Researcher: The target is a MerR family transcriptional regulator from Bacteroidota, possibly just one domain. The site is a helical surface and its adjoining loops, and the binder is an antibody Fv.

Target sequence: MSNNFVHSSNKTTPSVPYKEVNEDHLKVYYPIGEVAEMLGVNVSLIRYWENEFDALKPVRNKKGNRFFTRNDLEYLRRIHQLVKVQGYTLDGAKKFLEESEQEWKRKQQLVQRLENIRAELQNLKRSLQL

Starting Fv: VH: EVQLVESGGDLVKPGGSLKLSCAASRFKSLLAYMSWVRQTPDKRLEWVATIELFNGDIYYPDSVKGRFTISRDNAKNTLYLQMSSLRSEDTAMYYCARTDLNLKTYWGQGTSVTVSS VL: DVVMTQTPLSLPVSLGDQASISCRSSQSLLLGGGNNNLHWYLQKPGQSPKVLMYKASDRASGVSDRFSGSGSGTDFTLKISRVEAEDLGVYFCSQNQNGRLTFGAGTKLELK

Predicted complex (target, then binder):
């Protein structure tokens, strides 16, 4: 059930909702101070989360300053939602994020197996001329 | 400090169109939702549109879907609500609202829309 | 859709009284980490709504500690320990599901 990322950017075509993300207005990289302001947290908390979440790997310049991609911001937003909004412990948030990724992978594998079974049944039907 | 100031409310006839604007002094963070919420004459609050600023996802309730369009102009820090096919039940005070990552919602002062013959 | 039911709809008080307002949701507002997606707003006469409480029990900045919120899941309560004139107005409970908001009908706190 993954037609959203394959077929369209939105389930409906009301008023072209976010197809119009103006990428000219979006930065490629965000410095840690701006990220802290966007999340409403201290820079030290972002550094702490970087140490605790292996998937969070911001690039660094020659001076060692951290720069976060758009995907890093989405990952940080998910951490914030789990910990600050929903009330997960840090370990609970780590487990949740690991399990969510594994569940997505399992679903994709199951979908592929079901498609293979359907194709095999169609071939059998064709060979029996049903 | 973000201030939200709505404008564009007016008296219109049924079937008419109207475009509301919401000026922000600045968007404090792209990790927020901007919404339109209306207060009908019976003082009830009803959500009518939301845009997630970072990824641009847009949501409407069924009561306005297909008739209302939310949009924004990042350069002007302005949120819009284009309303069409207006009905008498759309009569309300329309508020612009910003919801931060902690789900706190901050409201503008409102602009009045009256749909009447 | 989540239906939010507030009681009472009108709450007459004298200054100095304790006040209690109830909000019930048709679906659990309990989030996976134990917090609740329930928020309170106060609309004073002639003004727009202003955030009072969020996540059921957290006070917004500048809100007096005379206000307290409690409850979990489907049943929530807002209490005011000593009502002052500045507390009069309409209280709304709300939930926010990914920018999709629903509101209770409001409770008007007014002088007897």
């Amino acid at each position: 059930m993954s037609n959203n990322f394959v077929h369209s950017s939105n389930k409906t075509t009301p008023s072209v909702p976010y197809k119009e993300v103006n990428e000219d207005h979006l930065k490629v990289y965000y410095p840690i101070g701006e990220v802290a302001e966007m999340l409403g947290v201290n820079v030290s908390l972002i550094r702490y989360w970087e140490n605790e979440f292996d998937a969070l790997k911001p690039v660094r310049n020659k001076k060692g300053n951290r720069f976060f991609t758009r995907n890093d911001l989405e990952y940080l937003r998910r951490i914030h939602q789990l910990v600050k909004v929903q009330g997960y412990t840090l370990d609970g948030a780590k487990k949740f994020l690991e399990e969510s990724e594994q569940e997505w992978k399992r679903k994709q594998q199951l979908v592929q197996r079901l498609e293979n079974i359907r194709a095999e049944l169609q071939n059998l039907k064709r060979s029996l001329q049903l | 400090e973000v201030q939200l100031v709505e404008s564009g409310g007016d008296l219109v006839k049924p079937g008419g169109s109207l475009k509301l604007s919401c000026a922000a002094s600045r968007f404090k963070s792209l990790l927020a939702y901007m919404s339109w919420v209306r207060q009908t004459p019976d003082k009830r609050l009803e959500w009518v549109a939301t845009i997630e600023l970072f990824n641009g996802d847009i949501y409407y309730p069924d009561s306005v879907k297909g008739r209302f369009t939310i949009s924004r102009d990042n350069a002007k820090n302005t949120l819009y609500l284009q309303m069409s096919s207006l009905r008498s039940e759309d009569t309300a005070m329309y508020y612009c609202a910003r919801t931060d990552l902690n789900l706190k919602t901050y409201w503008g002062q409102g602009t009045s829309v009256t749909v009447s013959s | 859709d989540v239906v939010m039911t507030q009681t009472p709809l009108s709450l007459p008080v004298s200054l100095g009284d304790q006040a209690s307002i109830s909000c019930r949701s048709s679906q659990s507002l309990l989030l996976g980490g134990g917090n609740n997606n329930l928020h309170w707003y106060l609309q004073k006469p002639g003004q727009s709504p202003k955030v009072l409480m969020y996540k059921a029990s957290d006070r917004a900045s500048g809100v007096s500690d005379r206000f307290s919120g409690s409850g979990s899941g489907t049943d929530f309560t807002l209490k005011i320990s000593r009502v002052e004139a500045e507390d009069l107005g309409v209280y709304f409970c709300s939930q926010n599901q990914n920018g999709r908001l629903t509101f209770g009908a409001g409770t008007k706190l007014e002088l007897k």

Modeller: All structures and binding outcomes here are computed, not measured. Numbering is sequential along each chain, with H: for heavy, L: for light and no prefix for the target.

Researcher: Would H:D57->E with L:G33->A make a stronger or weaker candidate?

Modeller: Weaker, by prediction. In CDR-H2, H:D57 grazes Y18, while the longer glutamate rests on P17. In CDR-L1, L:A33 keeps glycine's backbone hydrogen bond to Q86 and adds contact with G87 and Y88. But the pose shifts and L:G34 loses its own bond to Q86, perhaps outweighing those gains.

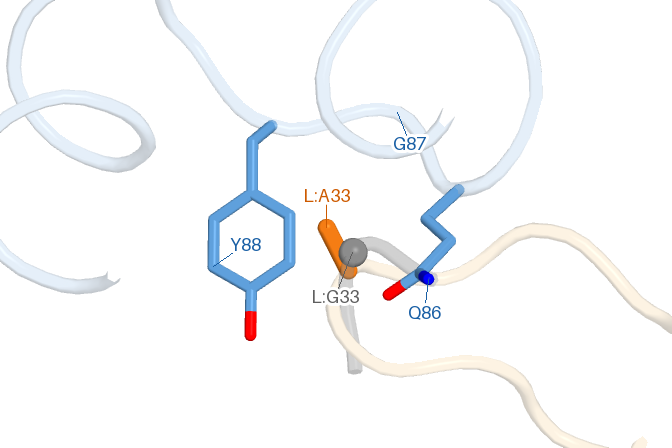
L:G33->A near Q86, G87 and Y88, with the old binder overlaid on the new pose, old side chains gray, new ones orange and target residues blue. In every panel, a dashed line is a polar contact in that particular model; the description keeps to bonds found in a majority of the models.

Researcher: True or false: L:G32->S with L:G34->A changes binding very little.

Modeller: False; predicted binding deteriorates. Where L:G32 only brushes Q86 and Y88, serine hydrogen-bonds to them, and L:A34 keeps the backbone bond to Q86. However, H:L101 in CDR-H3 loses its backbone bond to Q81, so a local gain may carry a cost elsewhere.

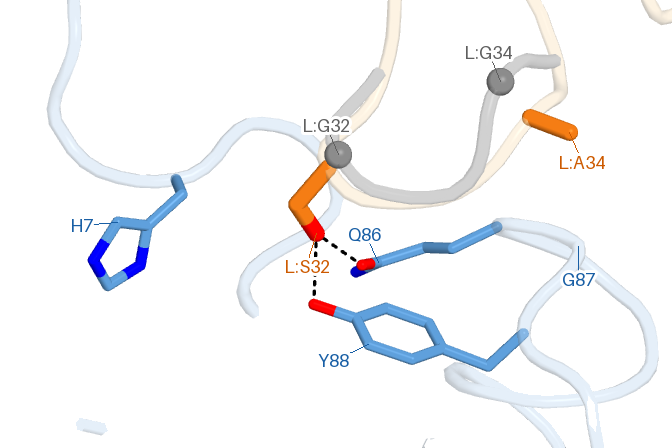
L:G32->S and L:G34->A near Q86, G87 and Y88.

Researcher: Should H:L101->I with L:G33->E go into affinity maturation?

Modeller: No; it is expected to undermine binding severely. H:L101 normally nestles against L39, R77 and H80, and L:G33 bonds to Q86. This variant has no reliable pose, so I can't separate the altered branching from the added charge.

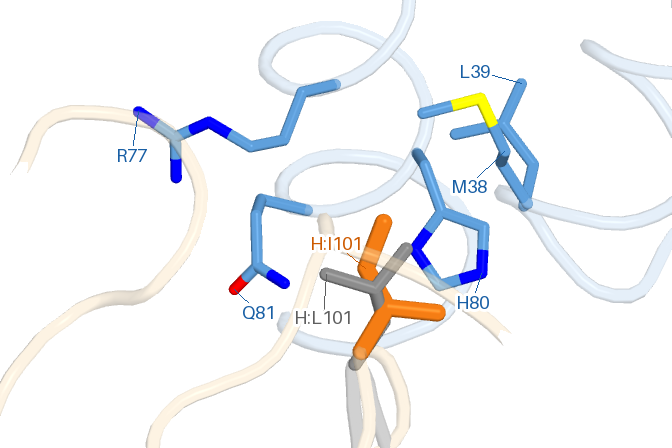
H:L101->I on the earlier pose, near L39, R77 and H80.

Researcher: Is binding preserved, improved or reduced following H:L101->F with L:G34->Y?

Modeller: Sharply reduced in the prediction, with no trustworthy placement. Aromatic rings may crowd the leucine's seat by H80 or the glycine's close approach to Q86.

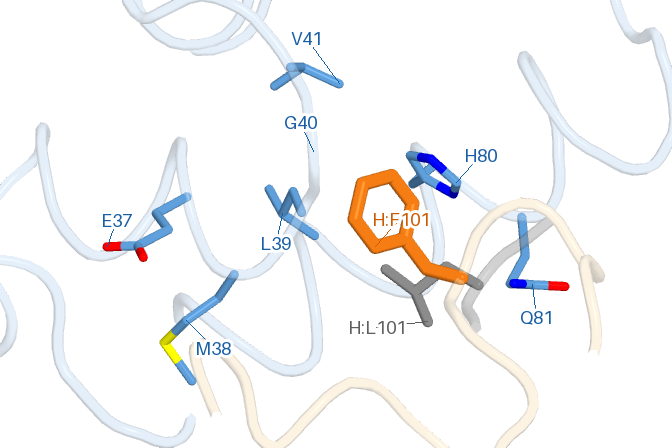
H:L101->F on the earlier pose, near L39, H80 and Q81.

Researcher: Is the variant with L:L31->E and L:G32->L stronger or weaker?

Modeller: Predicted to be much weaker. L:L31 ordinarily leans on V85 and Q86. Making it charged while enlarging the neighbouring glycine may disturb CDR-L1, but the new contacts are too uncertain to read.

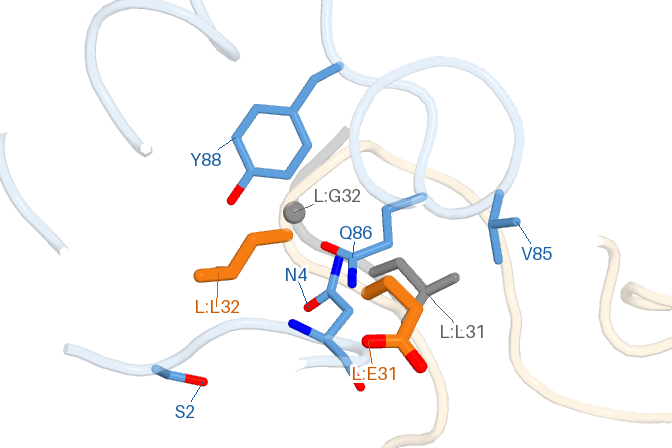
L:L31->E and L:G32->L near V85, Q86 and Y88.

Researcher: True or false: L:G32->D with L:G33->L makes little difference.

Modeller: False; modelled binding deteriorates badly, and no convincing pose emerges. Glycine permits backbone angles that other residues resist, which this loop may need to meet Q86.

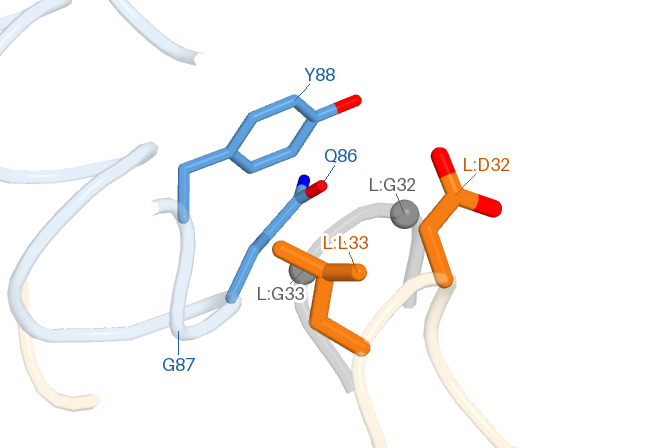
L:G32->D and L:G33->L near Q86, G87 and Y88.

Researcher: Should H:L31->F with L:L31->D go forward?

Modeller: Optional; predicted binding is about the same. In CDR-H1, phenylalanine keeps leucine's contact with M38 and L39 and extends to L73 and R77. L:D31 retains Q86 but lets go of V85. The pose shifts, with CDR-H2 gaining contact with H25 and L26 while H:F54 loses its backbone bond to R70. These changes may cancel, and the start remains the running best.

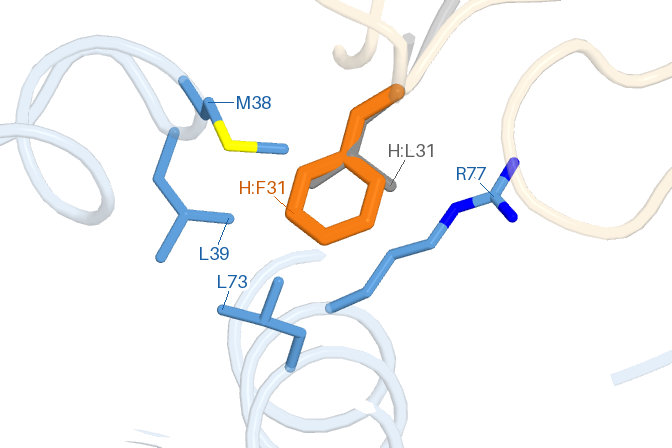
H:L31->F near M38, L39, L73 and R77.

Researcher: How does binding fare following H:L31->K with H:N102->L?

Modeller: It is predicted to fall steeply, leaving no dependable pose. Lysine brings charge to the greasy M38 and L39 patch, a plausible cause. H:N102 in CDR-H3 only skims H80, K84 and V85, but its replacement could also matter.

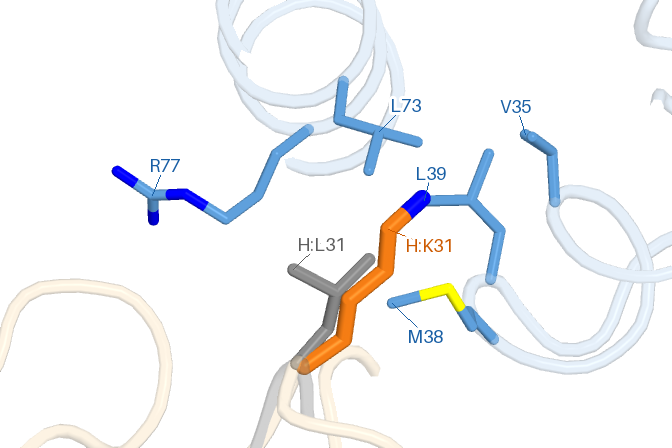
H:L31->K on the earlier pose, near M38, L39 and R77.

Researcher: Would H:N55->Q with L:G33->L be stronger or weaker?

Modeller: Far weaker, by prediction, and its placement is unresolved. H:N55 in CDR-H2 has only glancing contact with R70. Suspicion falls more on L:G33->L, which has now fared badly with different partners.

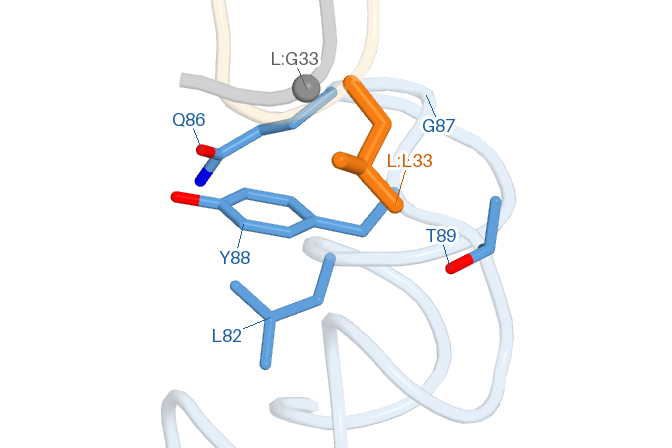
L:G33->L on the earlier pose, near Q86, G87 and Y88.

Researcher: True or false: H:S29->N with H:L101->I changes binding very little.

Modeller: False; predicted binding improves, making this the running best. In CDR-H1, asparagine preserves serine's contact with M38 and the hydrogen bond to its backbone. H:I101 keeps L39 and H80 but loses R77 and the Q81 bond. Elsewhere, H:K65 reaches Y18, L:L30 bonds to S9 and L:N98 meets P14. Neither mutation can take the credit alone, but isoleucine can be tolerated, which points toward L:G33->E in its earlier pairing.

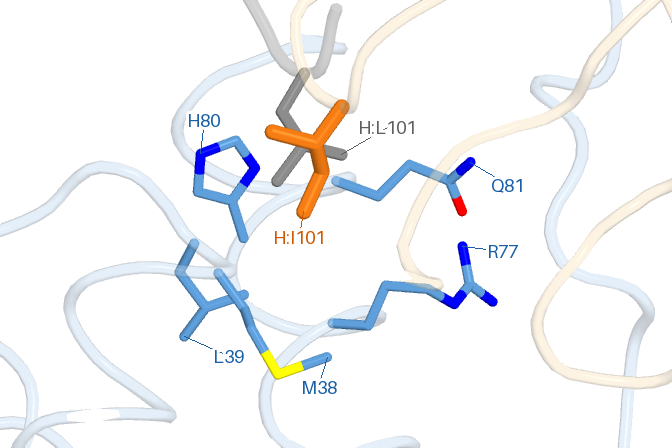
H:L101->I near L39, R77, H80 and Q81.

Researcher: Should H:L30->I with H:F54->L be added to that design?

Modeller: Yes; it is expected to boost binding and becomes the running best. H:L54 keeps phenylalanine's contacts with R70, L73 and E74 and adds R77, perhaps because a flexible aliphatic side chain fits this helix better. Position H:30 in CDR-H1 stays peripheral, brushing Y30, M38 and L73 instead of L26 and M38. The gain comes despite H:L31 losing L73 and R77, and H:Y33 losing F5.

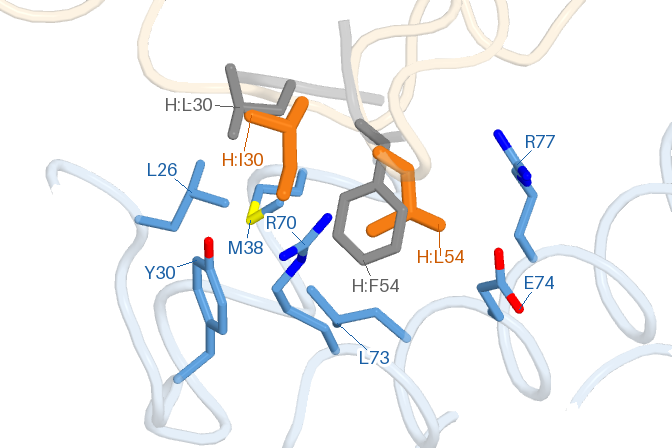
H:F54->L and H:L30->I near Y30, R70, L73, E74 and R77.

Researcher: Is binding preserved, improved or reduced following H:E52->Q with L:Q27->T?

Modeller: Preserved, in the model, so the running best stands. Neutral glutamine gives up the CDR-H2 glutamate's salt bridge to R77, and H:L54 also loses R77. Neither residue at L:27 in CDR-L1 steadily touches the target. The contacts don't explain why this costs so little.

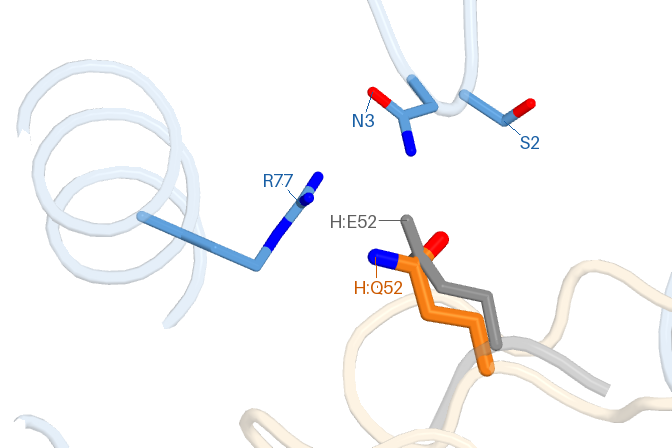
H:E52->Q near R77.

Researcher: Would H:L31->K with L:L31->H be stronger or weaker?

Modeller: Much weaker in the prediction, with no credible pose. Histidine replaces a leucine touching Q86, and lysine again replaces the one against M38 and L39. The repeat strengthens the inference that this patch disfavors positive charge.

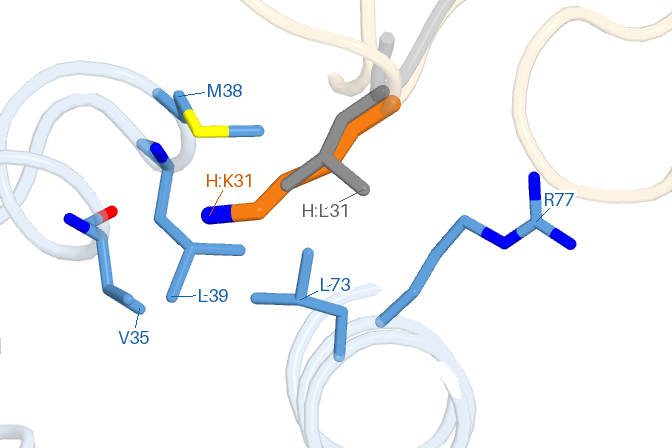
H:L31->K on the earlier pose, near M38, L39 and L73.

Researcher: True or false: L:L31->A with L:G33->N leaves binding much as it is.

Modeller: False; computed binding deteriorates greatly. Alanine scarcely reaches Q86, and L:N33 touches it without glycine's backbone bond. As the pose shifts, L:G34 and L:N35 lose their bonds to Q86, and L:N35 its bond to V85. H:I30 gains L26, apparently little compensation for unzipping CDR-L1.

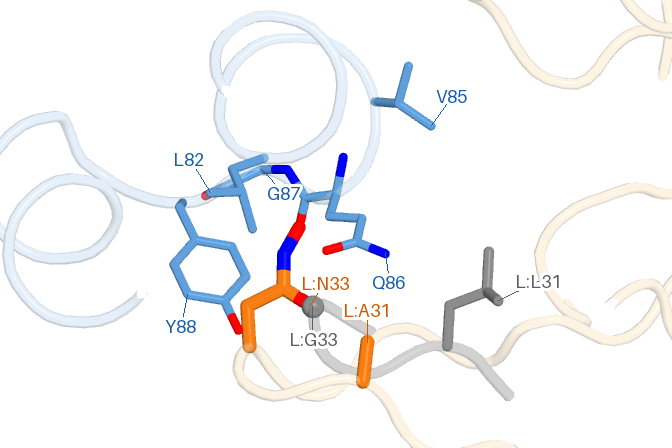
L:L31->A and L:G33->N near V85, Q86 and Y88.

Researcher: Should H:E52->D with H:I101->L go forward?

Modeller: Yes; predicted binding improves, giving a new running best. The shorter aspartate keeps the R77 salt bridge. In the preceding design H:I101 touches R77 and H80 and bonds to Q81, but misses L39. Restoring leucine keeps those contacts and recovers L39. That snugger fit may help, though the mutations are not separated.

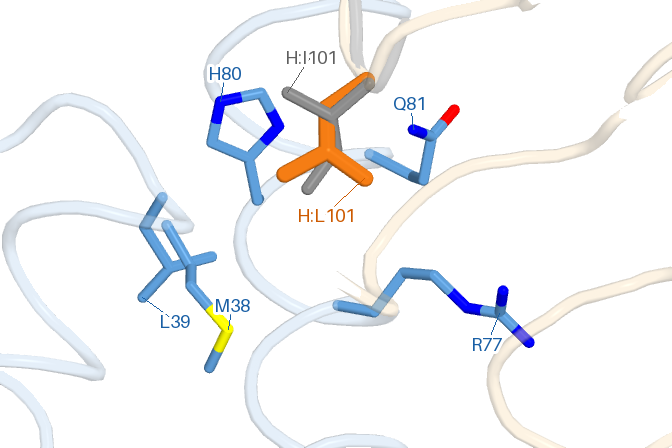
H:I101->L near L39, R77, H80 and Q81.

Researcher: Is binding preserved, improved or reduced following H:I58->F with L:G33->N?

Modeller: Reduced, by prediction. In CDR-H2, H:I58 pairs backbones with Y18 and lies against Y18 and E20, whereas phenylalanine makes no lasting contact. The pose shifts, and H:I51, H:N55 and H:G56 lose their hold on K19 and E20. L:N33 keeps the Q86 bond this time and adds one to G87, so the damage plausibly lies in CDR-H2.

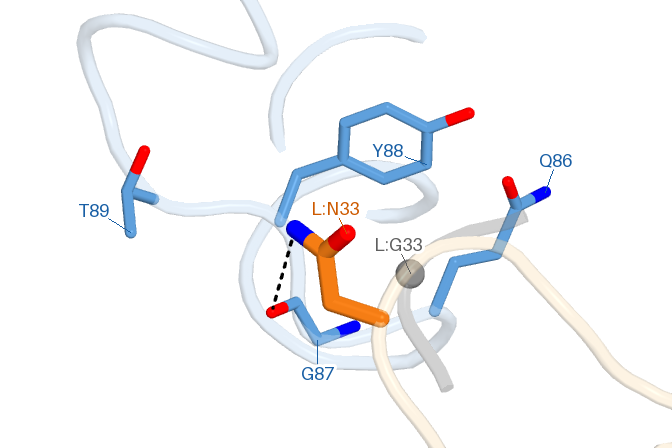
L:G33->N near Q86, G87 and Y88.

Researcher: Which design is best overall?

Modeller: The one carrying H:S29->N, H:L30->I, H:E52->D and H:F54->L, with H:L101 restored and the light chain unchanged. It is predicted to bind far better than the start, with a confidently modelled interface.

Final Fv: VH: EVQLVESGGDLVKPGGSLKLSCAASRFKNILAYMSWVRQTPDKRLEWVATIDLLNGDIYYPDSVKGRFTISRDNAKNTLYLQMSSLRSEDTAMYYCARTDLNLKTYWGQGTSVTVSS VL: DVVMTQTPLSLPVSLGDQASISCRSSQSLLLGGGNNNLHWYLQKPGQSPKVLMYKASDRASGVSDRFSGSGSGTDFTLKISRVEAEDLGVYFCSQNQNGRLTFGAGTKLELK

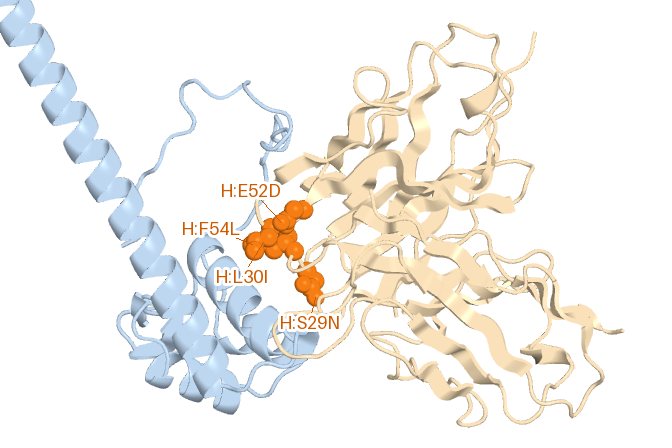
The final complex, with the target pale blue, the binder pale orange and side chains differing from the start as orange spheres.

Researcher: What does this target want from a binder?

Modeller: The predictions favor nonpolar side chains against its helices: leucine at H:31 for M38 and L39, at H:54 along R70 to R77, at H:101 between L39 and H80, and at H:103 against V85. Aspartate at H:52 complements R77, although that salt bridge appears dispensable.

The loops call for backbone pairing. CDR-H2, with isoleucine at H:58, follows Y18 to E20, supported by salt bridges from H:D57 to K19 and framework H:R72 to E20. CDR-L1 holds V85 and Q86 through L:G33, L:G34 and L:N35, while L:K55 bonds to the K84 backbone.

The predictions argue against lysine at H:31, aromatic bulk at H:58 or H:101, and replacing the glycines from L:32 to L:34. Since all mutations come in pairs, the warnings that recur with different partners, at H:31 and those glycines, are the firmest.